Nanobody variants against inorganic pyrophosphatase

An arginine in a surface loop of inorganic pyrophosphatase marked the site for this nanobody. The same loop offered aspartates and a nonpolar isoleucine and proline, beside a helix bearing several glutamates. All structures and binding outcomes here were computed, and none was measured.

Target sequence: MTSSGTVVGFEGISPCSLPLSSQASFWQALDALVASSSIIIDRPRGTAHPRYADDIYPLDYGYLQETSSNDGSGIDVWVGTQAKKNVCAIIVAIDLHKRDSEIKILLGCTLEEKHIILERHNQGKQSAILIEAKVEEV

Starting nanobody: EVQLVESGGGLVQAGGSLRLSCAASGFTVDGKNMGWYRQAPGKQRVVVASIFLPNYQVYPDSVKGRFTISRDNAKNTVYLQMNSLKPEDTAVYYCAKQGYPYGSESHWGQGTQVTVSS

In silico complex, binder last:
Amino acid sequence: MTSSGTVVGFEGISPCSLPLSSQASFWQALDALVASSSIIIDRPRGTAHPRYADDIYPLDYGYLQETSSNDGSGIDVWVGTQAKKNVCAIIVAIDLHKRDSEIKILLGCTLEEKHIILERHNQGKQSAILIEAKVEEV
Amino acid sequence: EVQLVESGGGLVQAGGSLRLSCAASGFTVDGKNMGWYRQAPGKQRVVVASIFLPNYQVYPDSVKGRFTISRDNAKNTVYLQMNSLKPEDTAVYYCAKQGYPYGSESHWGQGTQVTVSS
């Protein structure tokens, strides 16, 4: 610790001191964002990518209207086949071709559907992780 | 070296059934996204069945409930079961390993003709 005054060192702060309730707050905010937005599907399930005819969308893909992402368009969503279209996960993607990062929201996806979408976002110059919304029931 | 060979096409009456086969070589169909496509005369090639890992199937409404894609990993083969065939199903049918954006590689077979008479 350089000591020109009061010690304010990150060495004394443990990552374990982060409040666990901040995860619930994040998922609650995401729920609220989705609930207050219209979902626009512009890539229906089973249709081909506009430039790659052999790349088929496994699920409905679109965006939240009146939201913004890095490219100025709405925040992307994948809509699964479960009856309840709850926020169940996000994908955080890095695209080395576009040199950007994006969050994609998964709504009502089964476990199998989450794996399919994660694999899709780990192709070519794109790499992603999937973070599940883990909400314990009361 | 990647090859896909479609077979099982033919002439069939409306309401009939056919099972198409796609024998793959140069890669294993296990663990791959695969699809069946068709091209009618003067039309664009369009997807009619897709199977994603491991066996997640997607169909357009025009064939949903009538067509079924499946794979047999032991035979390195993908199938398309076509039931309740209609004259508008007449086309050349192609099997493909599906690709992804940015350098994904896809390969097409030569196709098999399906003709559905009314």

Numbering is sequential along each chain and follows no antibody scheme. Each step edited the reference, meaning the best nanobody so far, initially the starting design.

The first step combined S50R, K97N and Y100F. Binder S50 and K97 had only grazed target I56 and D54, respectively, while Y100 in CDR3 lay against target R120 and Q123. The edits were predicted to diminish binding greatly and were dropped. No reliable complex emerged, so the contacts could not show which edit was responsible.

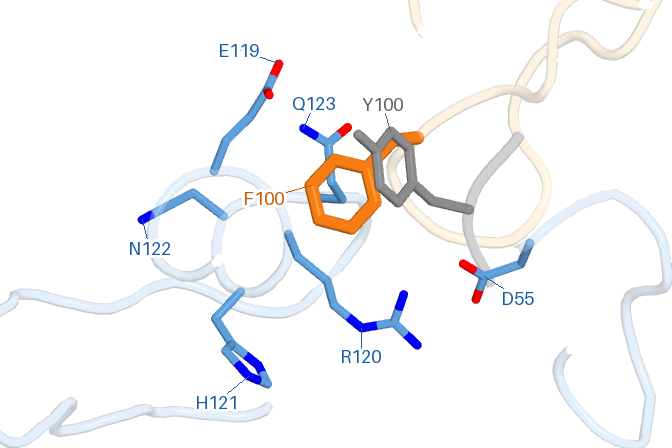
Y100F is overlaid on the reference pose near target R120 and Q123, with the old side chain gray, the new one orange and target residues blue. Dashes in these pictures mark polar contacts in a single prediction; the discussion ignores those that don't recur across predictions.

Next came P54R in CDR2 with P101Y and S106H in CDR3. Binder P54 had brushed target E112, P101 had rested on target Y52, and S106 had hydrogen-bonded to target D54. Predicted binding diminished sharply, and the reference stood. The variant could not be placed with confidence, perhaps because three larger side chains crowded the interface.

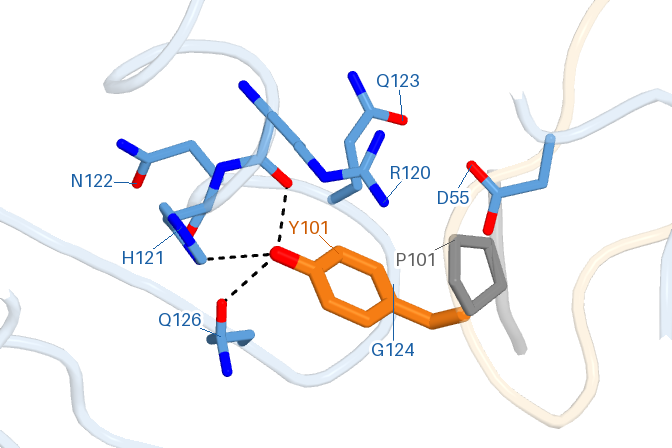
P101Y is shown with target D55, H121 and Q123.

Y102L changed only a CDR3 tyrosine that had leaned on target H97. It was predicted to diminish binding severely and was discarded. With no dependable model of the complex, a need for the flat aromatic ring or its hydroxyl could only be inferred.

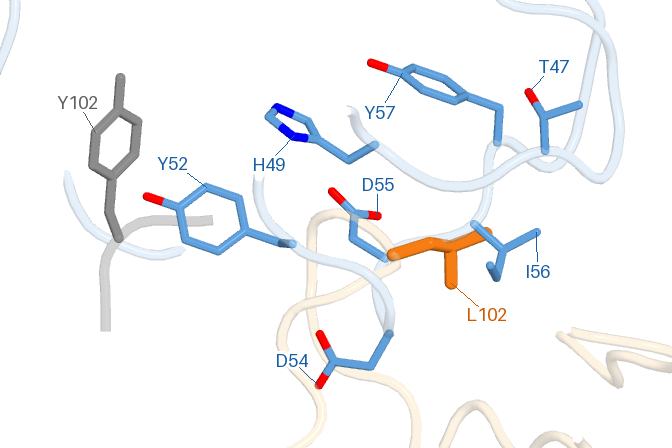
Y102L is overlaid on the reference pose near target H49, Y52 and D55.

Y56W enlarged a CDR2 tyrosine that had hydrogen-bonded to target R45 and E113 and also touched target L59, E112 and I116. This greatly diminished predicted binding, left no credible bound arrangement and was not kept. Tryptophan is aromatic too, but its wider ring may have fitted poorly, and it has no hydroxyl to offer the charged pair.

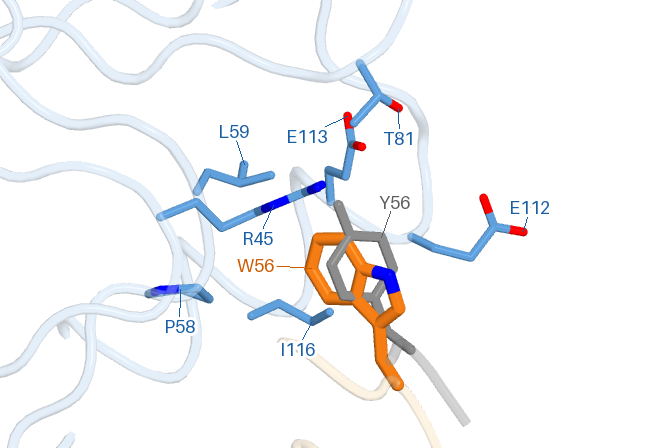
Y56W is shown among target R45, E113 and I116.

F52W, L53G and Y56H all fell in CDR2. Binder F52 had covered target I56, P58 and I116, L53 had skimmed target E112 and I116, and Y56 had linked target R45 and E113. The trio was predicted to diminish binding heavily and was set aside. Its placement was uncertain, and either ring replacement or the flexible glycine could have disturbed the fit.

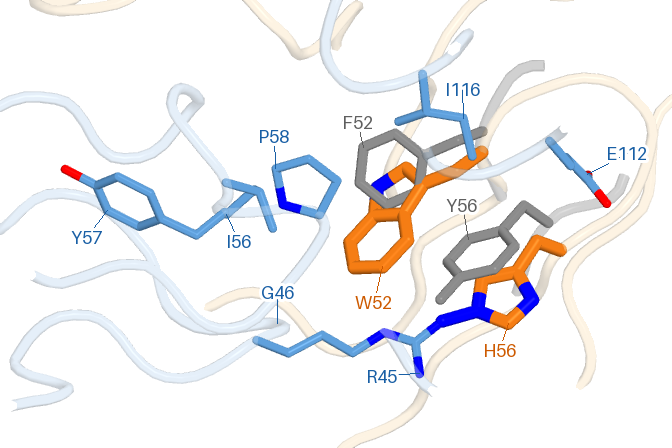
Y56H and F52W are shown with target R45, I56, P58 and I116.

Another step joined Y56K, V58W and Q98N. Alongside the tyrosine's bonds to target R45 and E113, binder V58 had sat against target R45 and P58, and Q98 against target I56. Computed binding diminished steeply, leaving the reference unchanged. No trustworthy complex resulted, though a lysine repelled by target R45 and an oversized tryptophan were plausible causes.

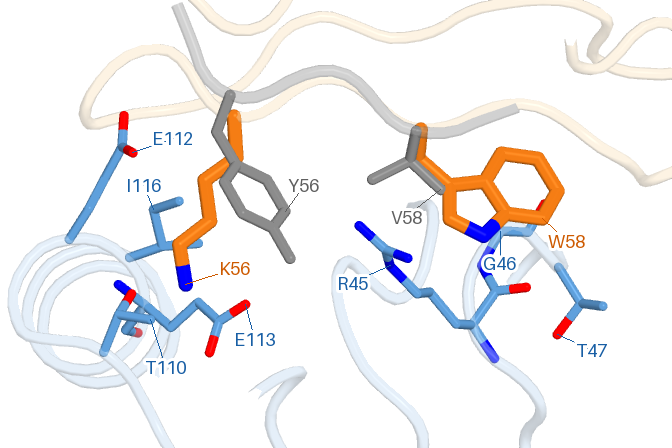
Y56K and V58W are overlaid on the reference pose near target R45, G46 and E113.

P101S replaced the CDR3 proline resting on target Y52. The edit was predicted to boost binding greatly, and the variant became the reference. Serine kept that contact and hydrogen-bonded to target D55 through both backbone and side chain. Elsewhere, binder Y37 met target A53, while binder Q98 touched target D54 and S104 hydrogen-bonded to it. Proline has neither a backbone NH nor a hydroxyl, so serine probably helped this version of CDR3 settle against the acidic loop.

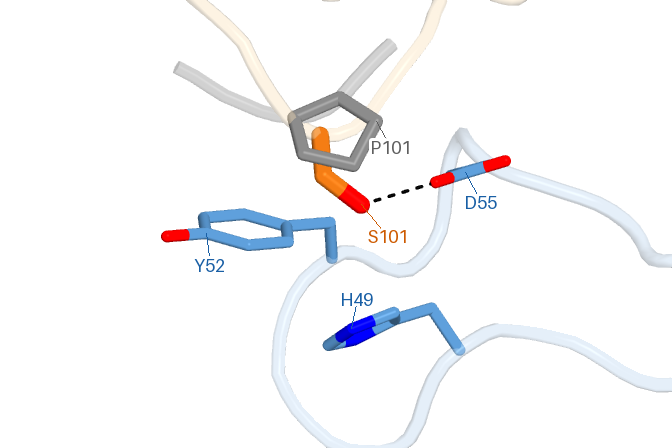
P101S is shown with target H49, Y52 and D55.

On that background, Y56I removed the tyrosine that bonded to target R45 and E113 and lay along E112 and I116. It was predicted to diminish binding, so tyrosine stayed. Of those partners, isoleucine retained only I116, and binder V58 lost touch with target P58. New contacts elsewhere, including binder W108 on target D54, apparently could not make up for the missing ring and hydrogen bonds.

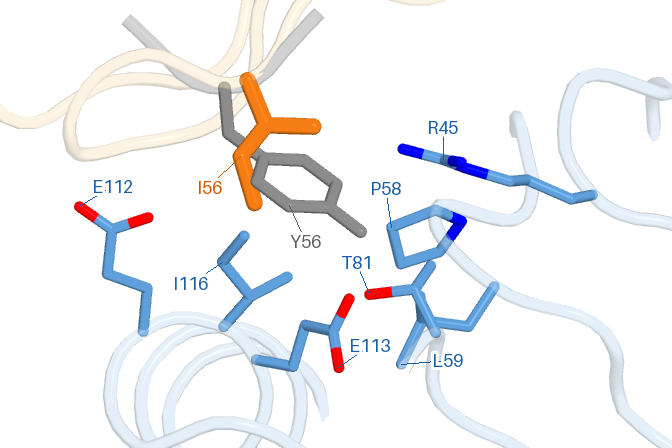
Y56I is shown with target R45, E113 and I116.

S50G and Y59H in CDR2 accompanied S104D in CDR3. Binder S50 had grazed target I56, Y59 had no lasting partner on the target, and S104 had hydrogen-bonded to target D54. Together the edits boosted predicted binding and were carried forward. G50 still grazed target I56, while H59 and D104 made no persistent contact. Framework Y37 shifted from target A53 to D54 and I56, bonding to the D54 backbone, and binder G99 lost its backbone-to-backbone bond with that aspartate. The gain may have been indirect, since the edited residues' own contacts did not explain it.

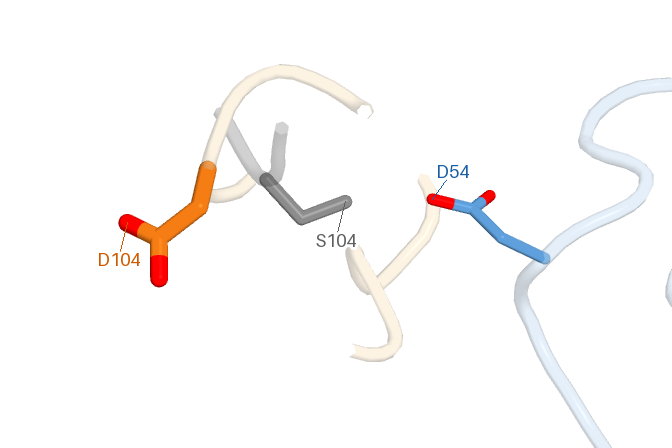
S104D is shown with target D54.

The following step made P54Y, Y56D and V58Q. Binder P54 had brushed target E112, Y56 had bridged target R45 and E113, and V58 had contacted target R45 and P58. Binding was predicted to diminish drastically, and the edits were dropped. No convincing complex formed in the model, possibly because the aspartate lacked tyrosine's reach and brought negative charge toward the helix's glutamates.

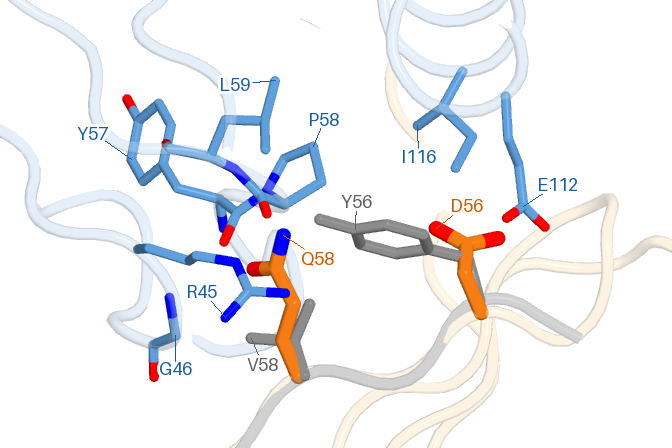
Y56D and V58Q are overlaid on the reference pose near target R45, P58 and E112.

N33R, F52L and S101M spanned all three CDRs. Binder N33 had lightly touched target E119, F52 had covered target I56, P58 and I116, and S101 had hydrogen-bonded to target H49 and D55 while resting on Y52. With predicted binding greatly diminished, the variant was rejected. Its geometry was unresolved, but leucine may have covered less of the nonpolar patch, and methionine had no hydroxyl to replace serine's.

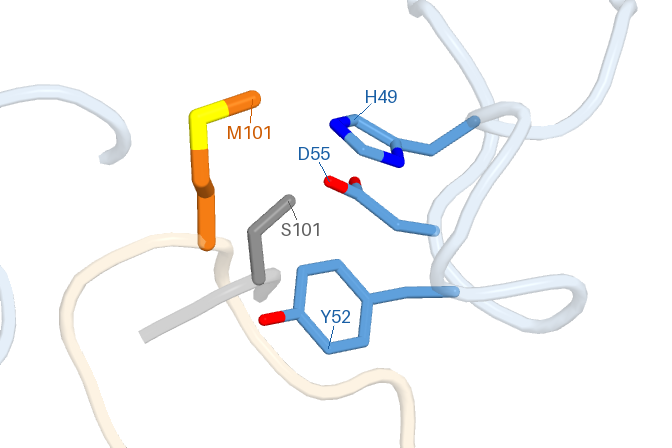
S101M is shown with target H49, Y52 and D55.

P54F was then tried with Y100N and D104G. Binder P54 had scarcely reached target E112, Y100 had lain against target R120 and Q123, and D104 had no consistent contact. This combination was predicted to boost binding and became the reference. F54 lay along target E112, H115 and I116, and neighbouring L53 settled onto target I116 and E119. Binder Y56 traded target E112 for P58, N100 hydrogen-bonded to target Q123, and G104 grazed target G124. Fuller coverage of the helix was a plausible reason, although no edit was tested alone.

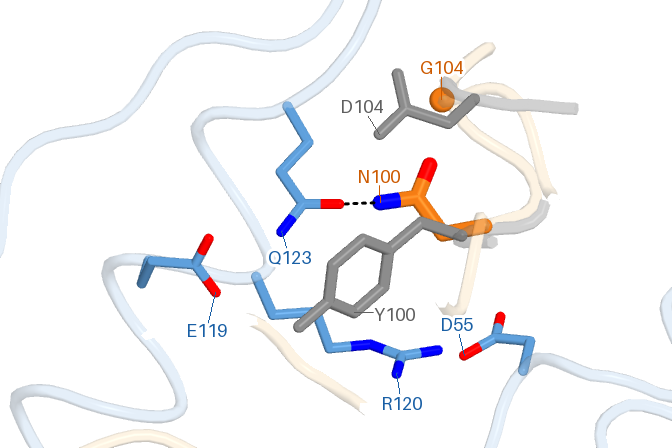
Y100N and D104G are shown with target D55, E119, R120 and Q123.

Q57E, V58W and K97Y came together. The backbone of binder Q57 had hydrogen-bonded to target R45, V58 had nestled against target R45, G46 and P58, and K97 had skimmed target D54. The set sharply diminished modelled binding and was not retained. Its contacts could not be read reliably, though tryptophan may have overfilled the valine's space.

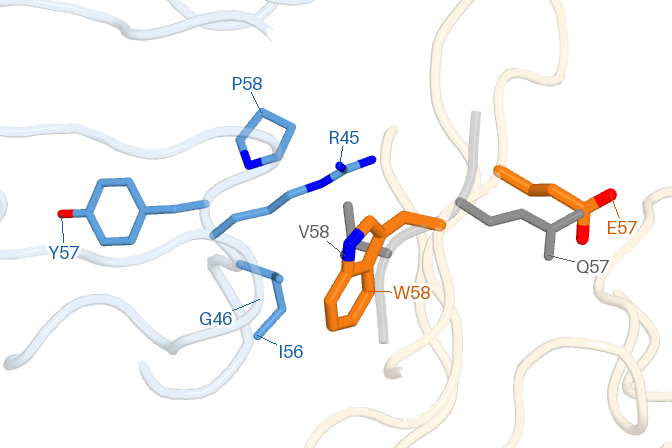
V58W and Q57E are shown with target R45, G46 and P58.

S101P restored proline where serine now rested against target H49 and Y52. Predicted binding was essentially unchanged, and the reference kept serine. Proline held both contacts, although binder Y56 lost touch with target P58. Serine's earlier hydrogen bonds were already absent from this reference, which may explain why a position that once mattered greatly now accepted either residue.

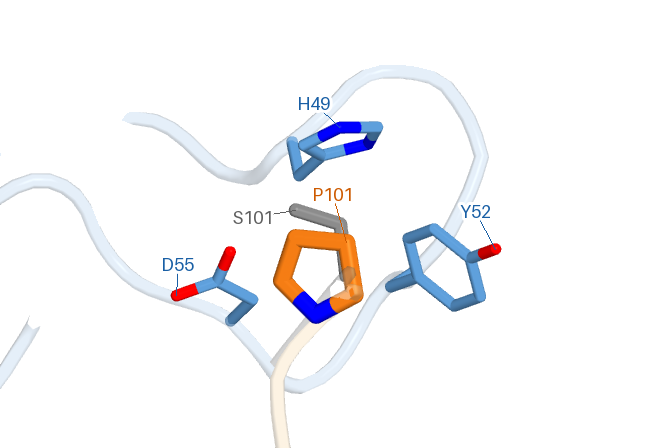
S101P is shown with target H49, Y52 and D55.

V58Y, N100S and S106Y altered the valine beside target R45, G46 and P58, the asparagine bonded to target Q123, and the serine touching target D54. They were predicted to diminish binding greatly and were discarded. No bound arrangement was dependable. Crowding by either tyrosine was possible, as was loss of the bond to Q123.

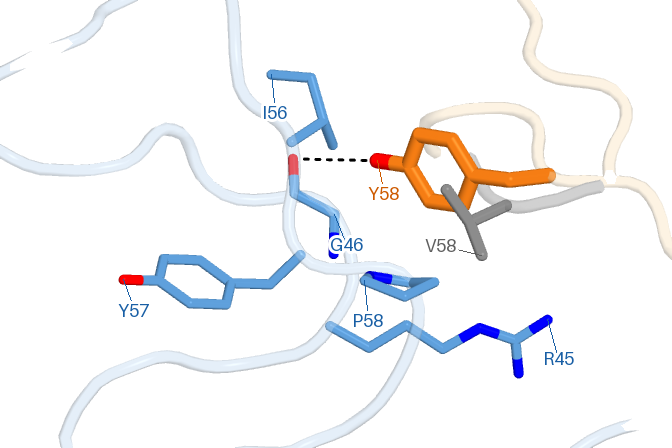
V58Y is shown with target R45, G46 and P58.

F52L, Y56E and V58T returned to CDR2. Binder F52 had covered target I56, P58 and I116, Y56 had bonded to target R45 and E113, and V58 had adjoined target R45, G46 and P58. Expected binding diminished severely, and the reference stood. The variant could not be positioned reliably. Losing two aromatic rings and bringing a negative charge near target E113 may both have contributed.

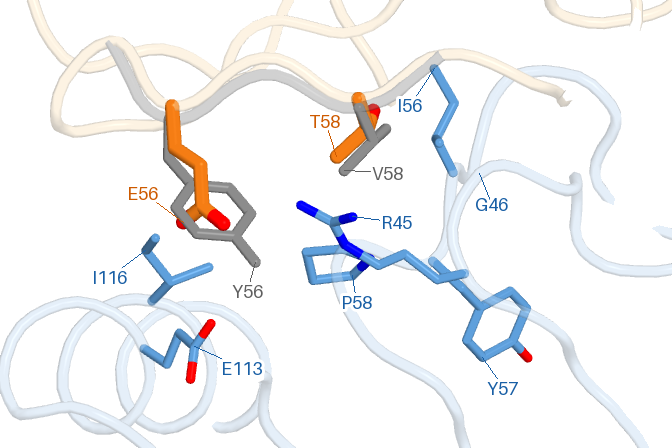
Y56E and V58T are overlaid on the reference pose near target R45, P58 and E113.

The best design overall carried S50G, P54F, Y59H, Y100N, P101S and S104G, which together were predicted to boost binding greatly over the start.

Its sequence: EVQLVESGGGLVQAGGSLRLSCAASGFTVDGKNMGWYRQAPGKQRVVVAGIFLFNYQVHPDSVKGRFTISRDNAKNTVYLQMNSLKPEDTAVYYCAKQGNSYGGESHWGQGTQVTVSS

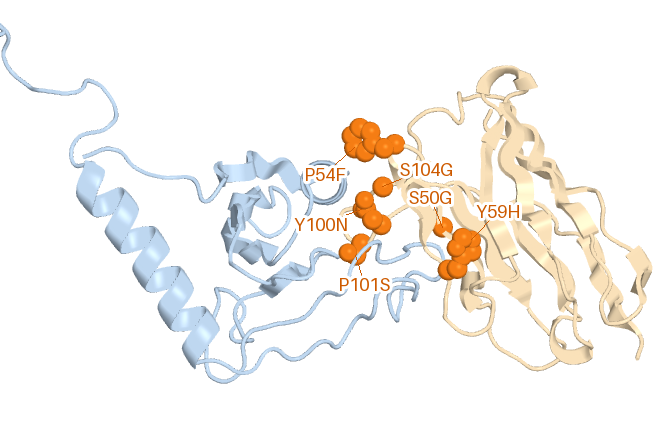
The whole final complex is shown with the target pale blue, the binder pale orange and side chains differing from the start as orange spheres.

The predictions favored a binder whose CDR2 spanned the target's loop and helix. Tyrosine at binder position 56 had the clearest support, bonding to target R45 and E113 and outranking both tryptophan and isoleucine in single edits. Around it, the best design placed F52 over target I56, P58 and I116, compact V58 beside target R45, and hydrophobic L53 and F54 along the helix. Those preferences were less certain because the positions changed only in combinations.

In CDR3, the predictions favored tyrosine over leucine at 102, where it finally engaged target H121, K125 and Q126. They also favored serine at 101, though proline did about as well in the final background. Polar N100 met target Q123, while binder Q98, G99 and S106, with framework Y37 and W108, surrounded target D54. The changes to avoid, by these predictions, were replacing binder Y56 or Y102 and, more tentatively, replacing F52 or putting bulky side chains at binder positions 58, 101 or 106.